Engineer: The target is an acylphosphatase from unclassified Gammaproteobacteria: MGYEVTDATVALTGLIRGRVQGVLFWAETLARARKLGLKGWVKNTREGDVAVLLAGPEEDVRSMQNWLRSDPPLARVDSVELTECAPPACSGFEIRY

The starting nanobody, numbered sequentially along its chain, is: QVKLEESGGGLVQAGRSLRLSCAASEHLSSFLIMGWFRQAPGKERESVAVIAVENGHTSYADSVKGRFTISRDNAKKTLYLQMNSLKPEDTAVYYCAALKISNVDEWSWGQGTQVTVSS

Backbone model:
């Protein structure tokens, strides 16, 4: 069972909208999330968005959120809409279908 | 530094098939992600197909789904792109690229191989 009960951690989930379903965007998202040591996942949605769950220390999750909003190479991000969620069951950062 | 060397490009008639190969200088398990990209003259480089090495998950550009297949041979340290039902619009320089687990900030790129599809 997972909640934000672990000290100094947060979990956010939601959608990244825009021209974001290029294979490179989720690959860069995966790479950066792993560099930051975050838990969670990334996937393409059928609607053309990217869905994510980002969990870890608040400072690192905020850093990832800021990166998603401003500087992914070769993508155009129109919005990043993330809200608090239950911590993920996974032990690392993974790609989902 | 990792080296990626593409081969298998050439001139081919529309409707035919071609297989590209990308030989890596190290075991493929050292990579997080590998993939194929392409760039036609006067156009931006676009992703074609990628594979997450750890679990085999693949993703394809819509323009190639059902026609192209990415695959790998770990023993040969080689990534492949099988290109079926080729169209003139597939004409481009094709690049192999990989992202190492040990350095996720920097993609490694091959020099590219030309694919020209004639009608």
């Amino acid at each position: 069972m997972g909640y934000e009960v672990t000290d100094a951690t947060v979990a956010l989930t939601g959608l990244i909208r825009g021209r974001v379903q290029g294979v490179l965007f989720w690959a860069e998202t995966l790479a950066r999330a792993r560099k930051l040591g975050l838990k969670g996942w990334v996937k393409n949605t059928r609607e053309g968005d990217v869905a994510v769950l980002l969990a870890g220390p608040e400072e690192d999750v905020r850093s990832m959120q800021n990166w998603l909003r401003s500087d992914p190479p070769l993508a155009r991000v129109d919005s990043v809409e993330l809200t608090e969620c239950a911590p993920p069951a996974c032990s690392g950062f993974e790609i989902r279908y | 530094q990792v080296k990626l060397e593409e081969s298998g490009g050439g001139l081919v008639q529309a409707g035919r098939s071609l297989r590209l190969s990308c030989a890596a200088s190290e075991h493929l398990s050292s990579f997080l992600i590998m993939g194929w990209f392409r760039q036609a003259p006067g156009k931006e480089r676009e992703s074609v197909a990628v594979i997450a090495v750890e679990n085999g998950h693949t993703s394809y550009a819509d323009s190639v789904k059902g026609r192209f297949t990415i695959s790998r041979d770990n023993a040969k340290k080689t990534l492949y792109l099988q290109m079926n039902s080729l169209k003139p619009e597939d004409t481009a320089v094709y690049y192999c690229a990989a992202l190492k687990i040990s350095n996720v900030d920097e993609w490694s790129w091959g020099q590219g191989t030309q694919v020209t599809v004639s009608s």

Analyst: Every structure and binding effect here is a computed prediction, not a measurement.

Engineer: In what direction, if any, would the nanobody swaps I33Y/V50I move binding?

Analyst: Downward, by prediction. In the starting design, our baseline, CDR1's Ile33 rests on the target's Ala27 and Leu30, and CDR2's Val50 on Val23 and Trp26. The variant has no reliable pose. Extra bulk may crowd this hydrophobic patch, but neither swap can be singled out.

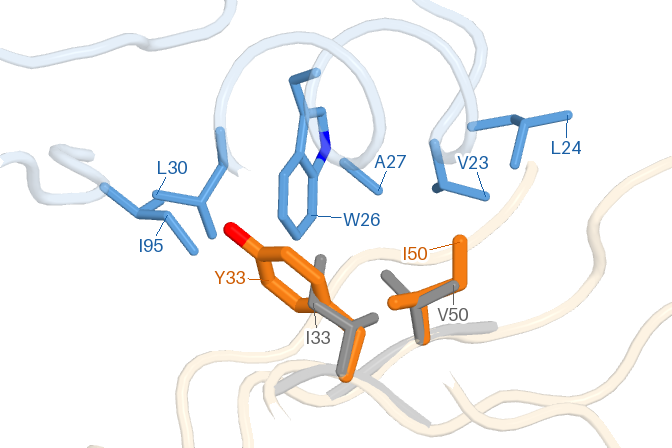
I33Y/V50I overlaid on the baseline pose near Val23, Trp26, Ala27 and Leu30, with old side chains gray, new ones orange and target residues blue. Each close-up shows one of several predicted models, with close polar atoms joined by dashes; the description keeps to bonds found in a majority of the models.

Engineer: What does H57R do to the strength of the complex?

Analyst: It is predicted to weaken it. His57 in CDR2 lies against the target's Trp26, Ile95 and Tyr97, hydrogen bonding to Tyr97. With arginine, the pose becomes uncertain. A flexible, charged chain probably replaces a flat ring poorly here.

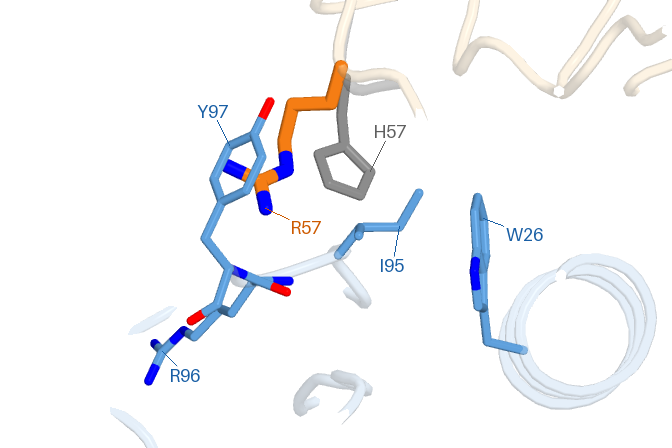
H57R overlaid on the baseline pose beside the target's Trp26, Ile95 and Tyr97.

Engineer: Would you expect W107R to help the binder engage?

Analyst: No, it should hinder engagement. CDR3's Trp107 covers the target's Leu24 and Ala27 and hydrogen bonds to Glu28. Arginine could in principle pair with Glu28, but no dependable pose emerges, suggesting the broad nonpolar ring matters.

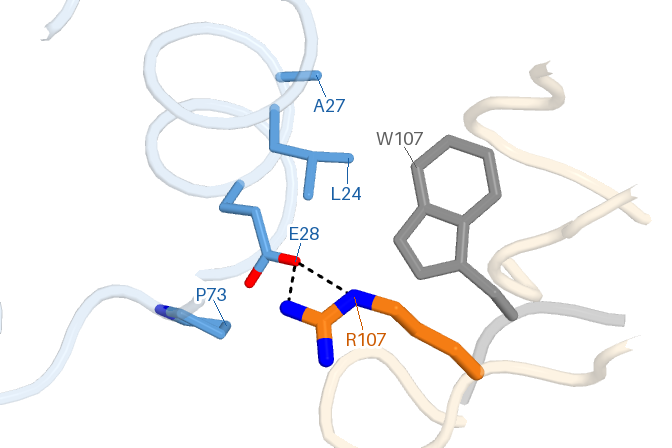
W107R with the target's Leu24, Ala27 and Glu28.

Engineer: Does E54L strengthen or weaken the complex?

Analyst: It weakens the modelled complex. Glu54 in CDR2 forms a salt bridge with the target's Arg34. Leucine has no charge to offer, which may be why the variant cannot be placed with confidence.

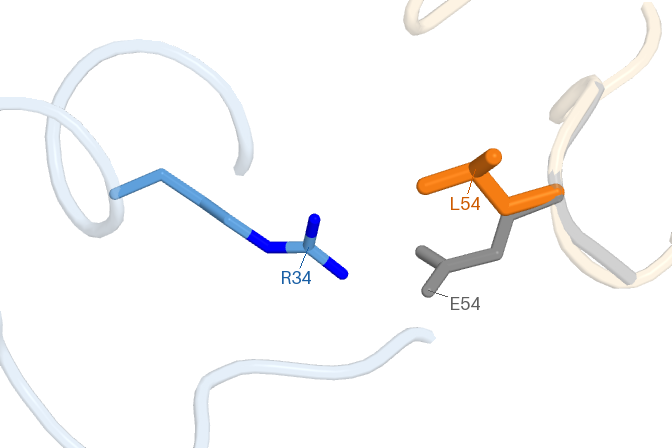
E54L overlaid on the baseline pose beside the target's Arg34.

Engineer: Is binding enhanced by A52Y/D105Y?

Analyst: No, predicted binding is diminished. CDR2's Ala52 only grazes the target's Ile95, while CDR3's Asp105 makes a salt bridge with Lys35. The double tyrosine variant has no trustworthy pose. Crowding, the lost charge or both could be responsible.

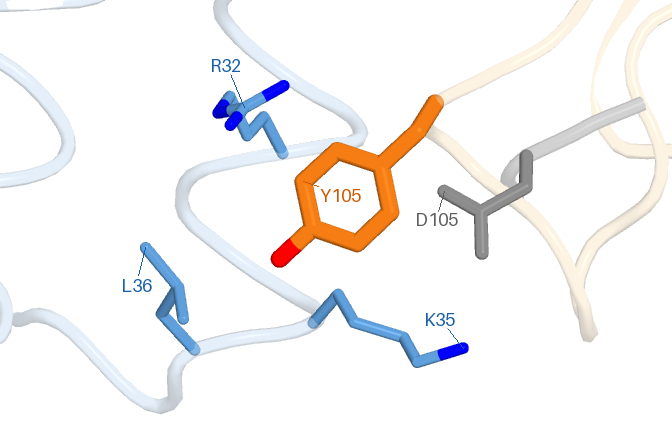
D105Y with the target's Arg32, Lys35 and Leu36.

Engineer: Would L32G/L99G compromise the hold on the target?

Analyst: Yes, the prediction says so. CDR1's Leu32 sits against the target's Ala31, which CDR3's Leu99 just brushes. With glycines, the docking is unresolved. Together they remove nonpolar surface and may loosen both loops.

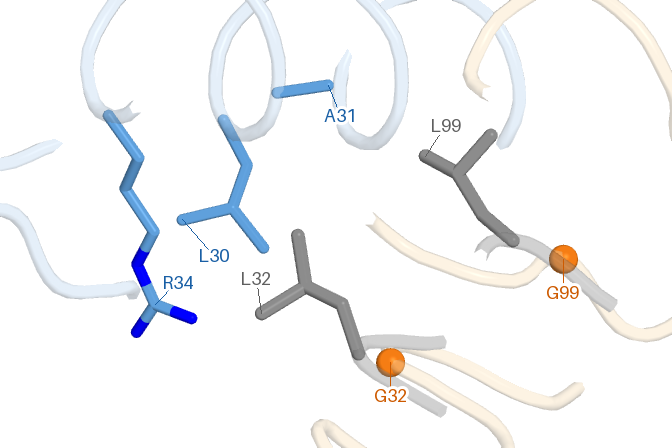
L32G/L99G with the target's Leu30, Ala31 and Arg34.

Engineer: Which way would D105R move binding?

Analyst: Downward, in the model, with no settled pose. Asp105's salt bridge to the target's Lys35 gives way to a likely clash of positive charges. Tyrosine also removed the acid, so both variants suggest a preference for negative charge here.

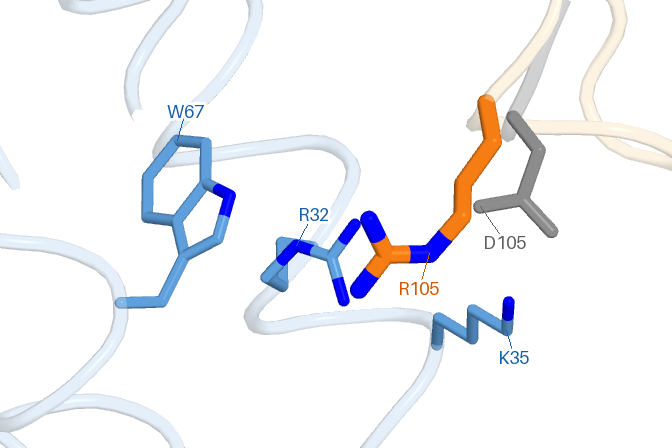
D105R overlaid on the baseline pose near the target's Arg32 and Lys35.

Engineer: What does A52E/S59G do to the complex?

Analyst: It is expected to weaken it. Ala52 skims the target's Ile95, and Ser59, also in CDR2, leans on Trp26. The variant's placement is unreliable. Glutamate may be too large and charged for that spot, and glycine gives up a contacting side chain, but their effects are inseparable.

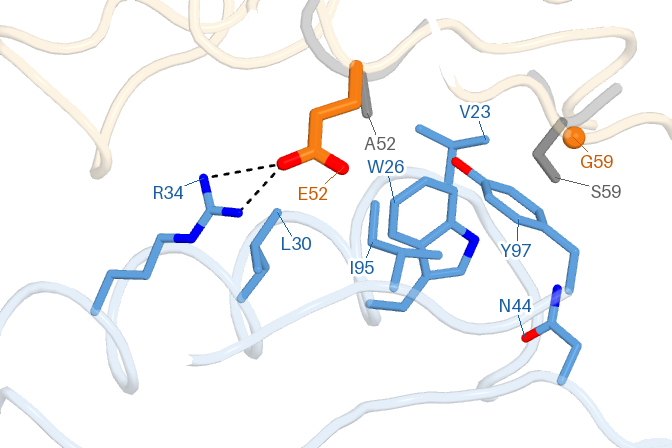
A52E/S59G with the target's Trp26, Ile95 and neighbors.

Engineer: Would you expect T58A/V104L to help?

Analyst: Yes, it should help, and it becomes the baseline. CDR2's Thr58 hardly reaches the target's Tyr97, and alanine makes no lasting contact. In CDR3, Val104 touches the target's Ala31 and Lys35, whereas leucine keeps only Lys35. The binder's Ser59 also loses its contact with Trp26. These contacts don't explain the gain, and neither swap can take the credit.

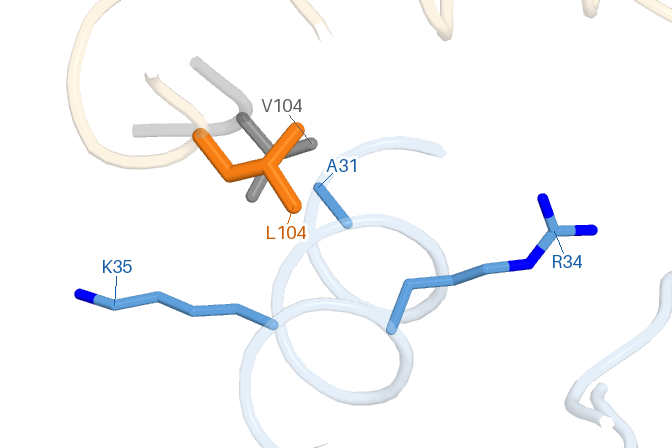
V104L with the target's Ala31, Arg34 and Lys35.

Engineer: Does L32I/I33T strengthen or weaken the complex?

Analyst: It weakens it greatly, by prediction, leaving no credible pose. These CDR1 residues cover Ala27, Leu30 and Ala31 on the target's helix. Isoleucine branches closer to the backbone than leucine, and threonine adds a polar hydroxyl, so either could disturb the fit.

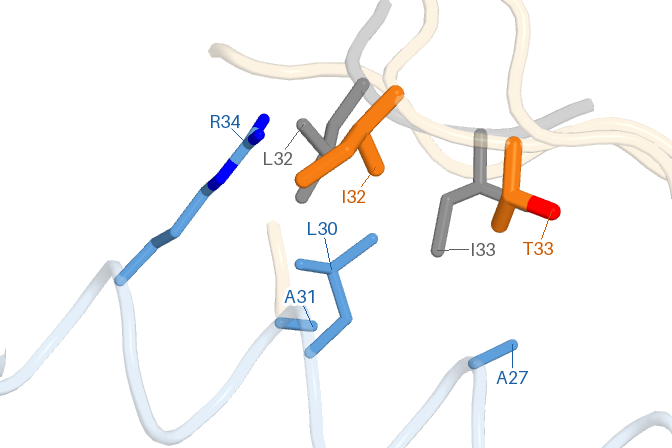
L32I/I33T with the target's Ala27, Leu30 and Ala31.

Engineer: Is binding enhanced by W107D?

Analyst: No, computed binding falls sharply, and the pose is undefined. Aspartate can hardly cover the target's Leu24 and Ala27 as tryptophan does, and it puts a negative charge where the hydrogen bond to Glu28 was. Since arginine also does worse, losing the ring is the likely common cause.

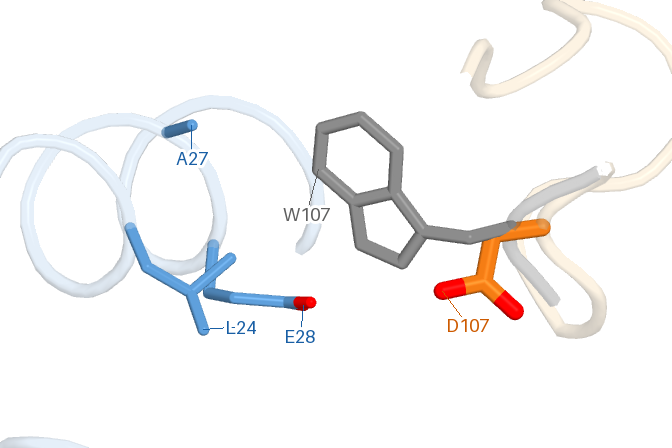
W107D overlaid on the baseline pose beside the target's Leu24, Ala27 and Glu28.

Engineer: Would H57Y compromise the hold?

Analyst: Unlikely; the hold is predicted to tighten greatly, making this the new baseline. Tyrosine keeps histidine's contacts with the target's Trp26, Ile95 and Tyr97, adds Arg96, and has a backbone hydrogen bond to Tyr97. Elsewhere, the binder's Leu32 gains Leu30 and Arg34, and its Ala52 gains Trp26. The larger ring seems to seat the whole nanobody more snugly.

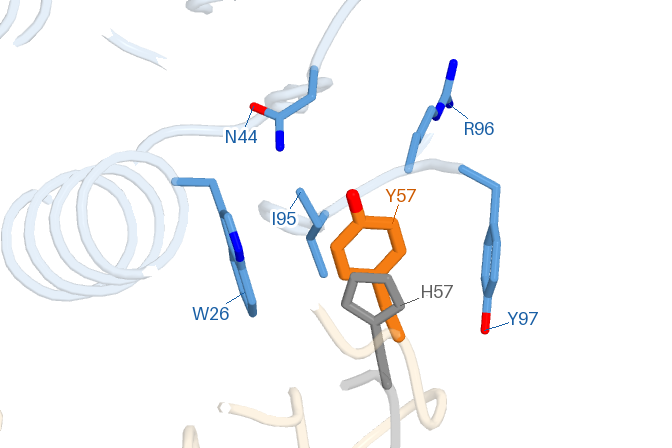
H57Y with the target's Trp26, Ile95, Arg96 and Tyr97.

Engineer: In what direction would I33V move binding?

Analyst: Predicted binding stays about level, and the baseline keeps Ile33. Valine trades the target's Ala27 and Leu30 for Trp26. A smaller branched hydrocarbon apparently serves about as well.

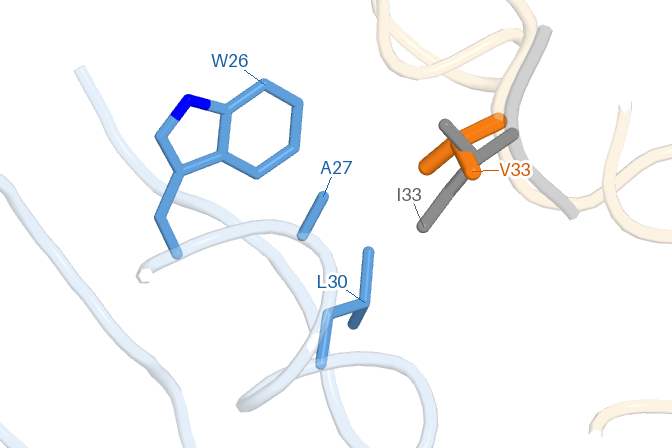
I33V with the target's Trp26, Ala27 and Leu30.

Engineer: What does S59N/L104F do to the complex?

Analyst: It weakens the computed complex severely. In this baseline, Ser59 both touches and hydrogen bonds to the target's Trp26, while Leu104 lies along Arg34 and Lys35. The variant has no convincing pose. Both replacements are larger, and either might not fit.

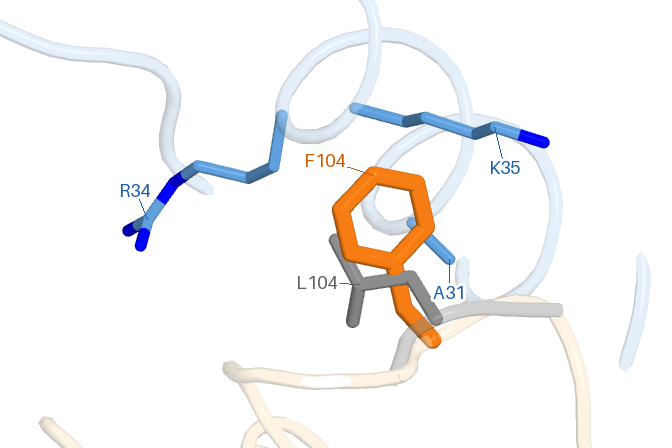
L104F overlaid on the baseline pose beside the target's Arg34 and Lys35.

Engineer: Would you expect Y57F to help?

Analyst: No, it should hinder engagement. Phenylalanine still meets the target's Trp26, Ile95 and Tyr97, but loses Arg96 and the backbone hydrogen bond to Tyr97. The binder's Asn55 also loses its hydrogen bond to the backbone of Ile95. Only a hydroxyl is removed, so that group probably helps position CDR2.

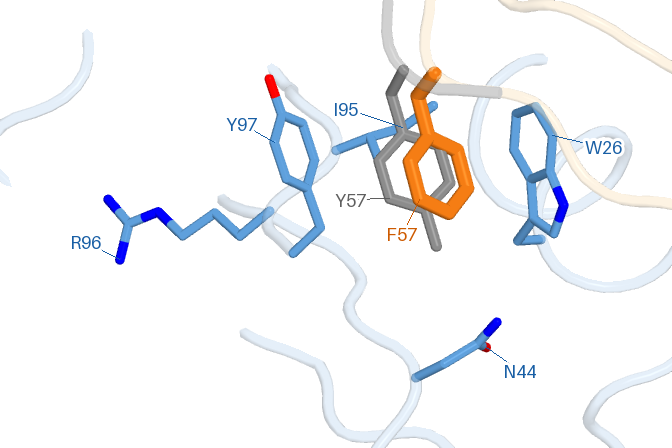
Y57F with the target's Trp26, Asn44, Ile95, Arg96 and Tyr97.

Engineer: Does S59I strengthen or weaken the complex?

Analyst: It weakens it, according to the prediction. Isoleucine keeps contact with the target's Trp26 and reaches Val23, while the binder's Trp107 picks up Ala27. But serine's hydrogen bond to Trp26 goes, as do the binder's Ala52 contact with Trp26, its Asn55 bond to Ile95 and its Tyr57 backbone bond to Tyr97. The added packing seems to cost CDR2 its alignment.

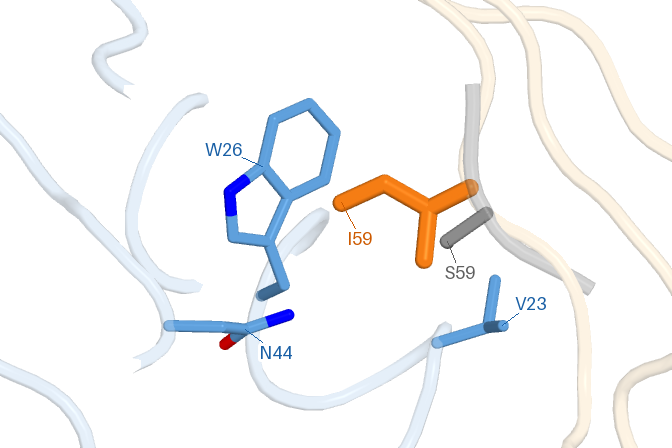
S59I with the target's Val23, Trp26 and Asn44.

Engineer: Is binding enhanced by G56F?

Analyst: No, it is essentially unaltered in the model, so Gly56 stays. This CDR2 glycine scarcely meets the target's Tyr97. Phenylalanine makes a backbone hydrogen bond to it, but the ring finds nothing to rest on, which may explain the lack of benefit.

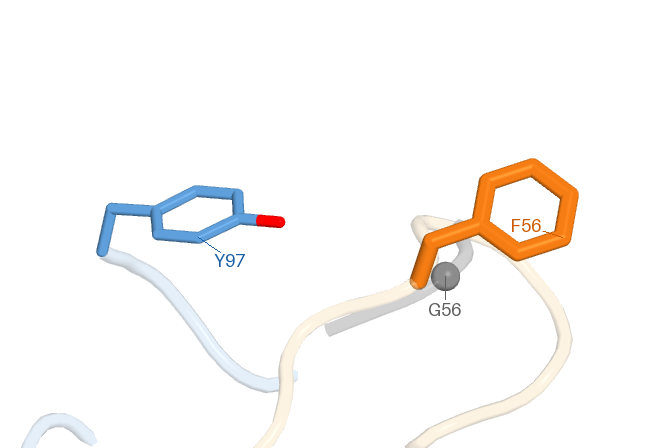
G56F with the target's Tyr97.

Engineer: Would E54P/Y57N compromise the hold?

Analyst: Yes, badly, by prediction, and no firm pose remains. Proline removes the salt bridge to the target's Arg34 and constrains the loop. Asparagine removes the ring spanning Trp26 and Ile95 through Tyr97. Both positions are sensitive to single swaps, so both may contribute.

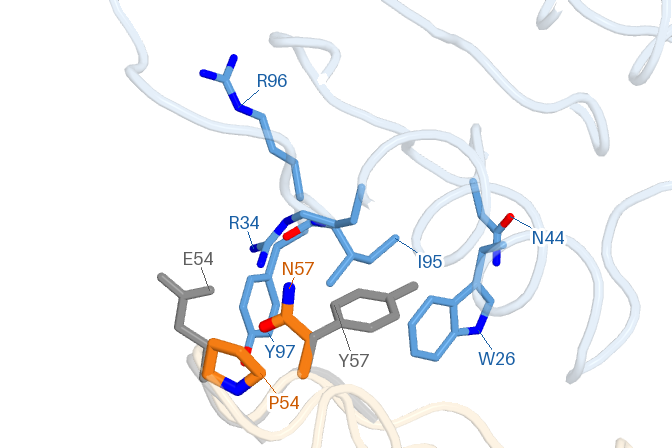
E54P/Y57N overlaid on the baseline pose near the target's Trp26, Arg34, Ile95 and Tyr97.

Engineer: Which way would L99R/I101L move binding?

Analyst: Upward, by prediction, and both CDR3 swaps are kept. Leu99 only brushes the target's Ala31, whereas arginine forms a salt bridge with Glu28. Ile101 has no consistent contact, and leucine just grazes Arg34. The new charge pair is the plausible cause, though no variant isolates it.

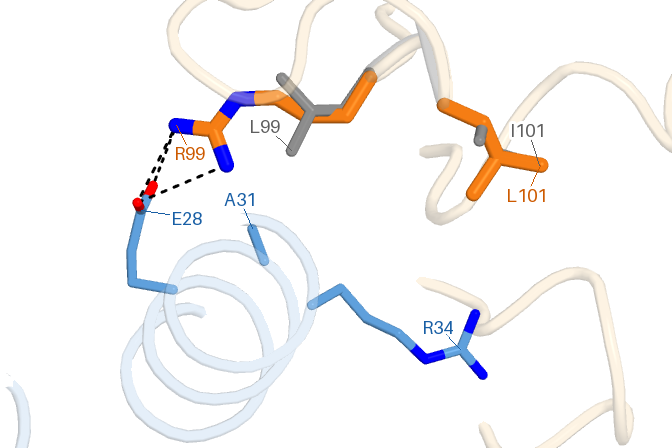
L99R/I101L with the target's Glu28, Ala31 and Arg34.

Engineer: Which design is best overall?

Analyst: That last variant, carrying H57Y/T58A/L99R/I101L/V104L. Its predicted binding is far better than the start's, and its interface is modelled with confidence: QVKLEESGGGLVQAGRSLRLSCAASEHLSSFLIMGWFRQAPGKERESVAVIAVENGYASYADSVKGRFTISRDNAKKTLYLQMNSLKPEDTAVYYCAARKLSNLDEWSWGQGTQVTVSS

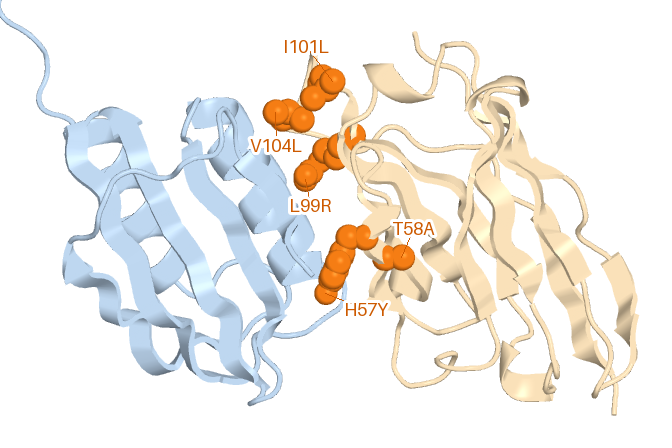
The final complex, with the target pale blue, the binder pale orange and side chains that differ from the start as orange spheres.

Engineer: What does this target want from a binder?

Analyst: The predictions favor nonpolar cover from the target's Val23 to Ala31. The binder supplies it through Leu32, Ile33 (or valine), Val50 and Trp107, along with framework Phe37 and Ser47, which no variant tests.

They favor tyrosine at binder position 57, spanning the target's Trp26 and Ile95 through Tyr97 and, in the final model, hydrogen bonding to Asn44. Nearby, small Ala52 and Ser59 fit against Trp26, and Asn55 bonds to the backbone of Ile95.

They also favor opposite charges along the target's helix: the binder's Glu54 to Arg34, Asp105 to Lys35 and probably Arg99 to Glu28, with Leu104 lying along Arg34 and Lys35.

They disfavor removing either of those acids, putting a charge at binder position 57 or 107, dropping Tyr57's hydroxyl, or placing a bulky hydrocarbon at 59. Large residues at 33 and 52, or an aromatic at 104, look risky too, though that evidence comes only from paired swaps.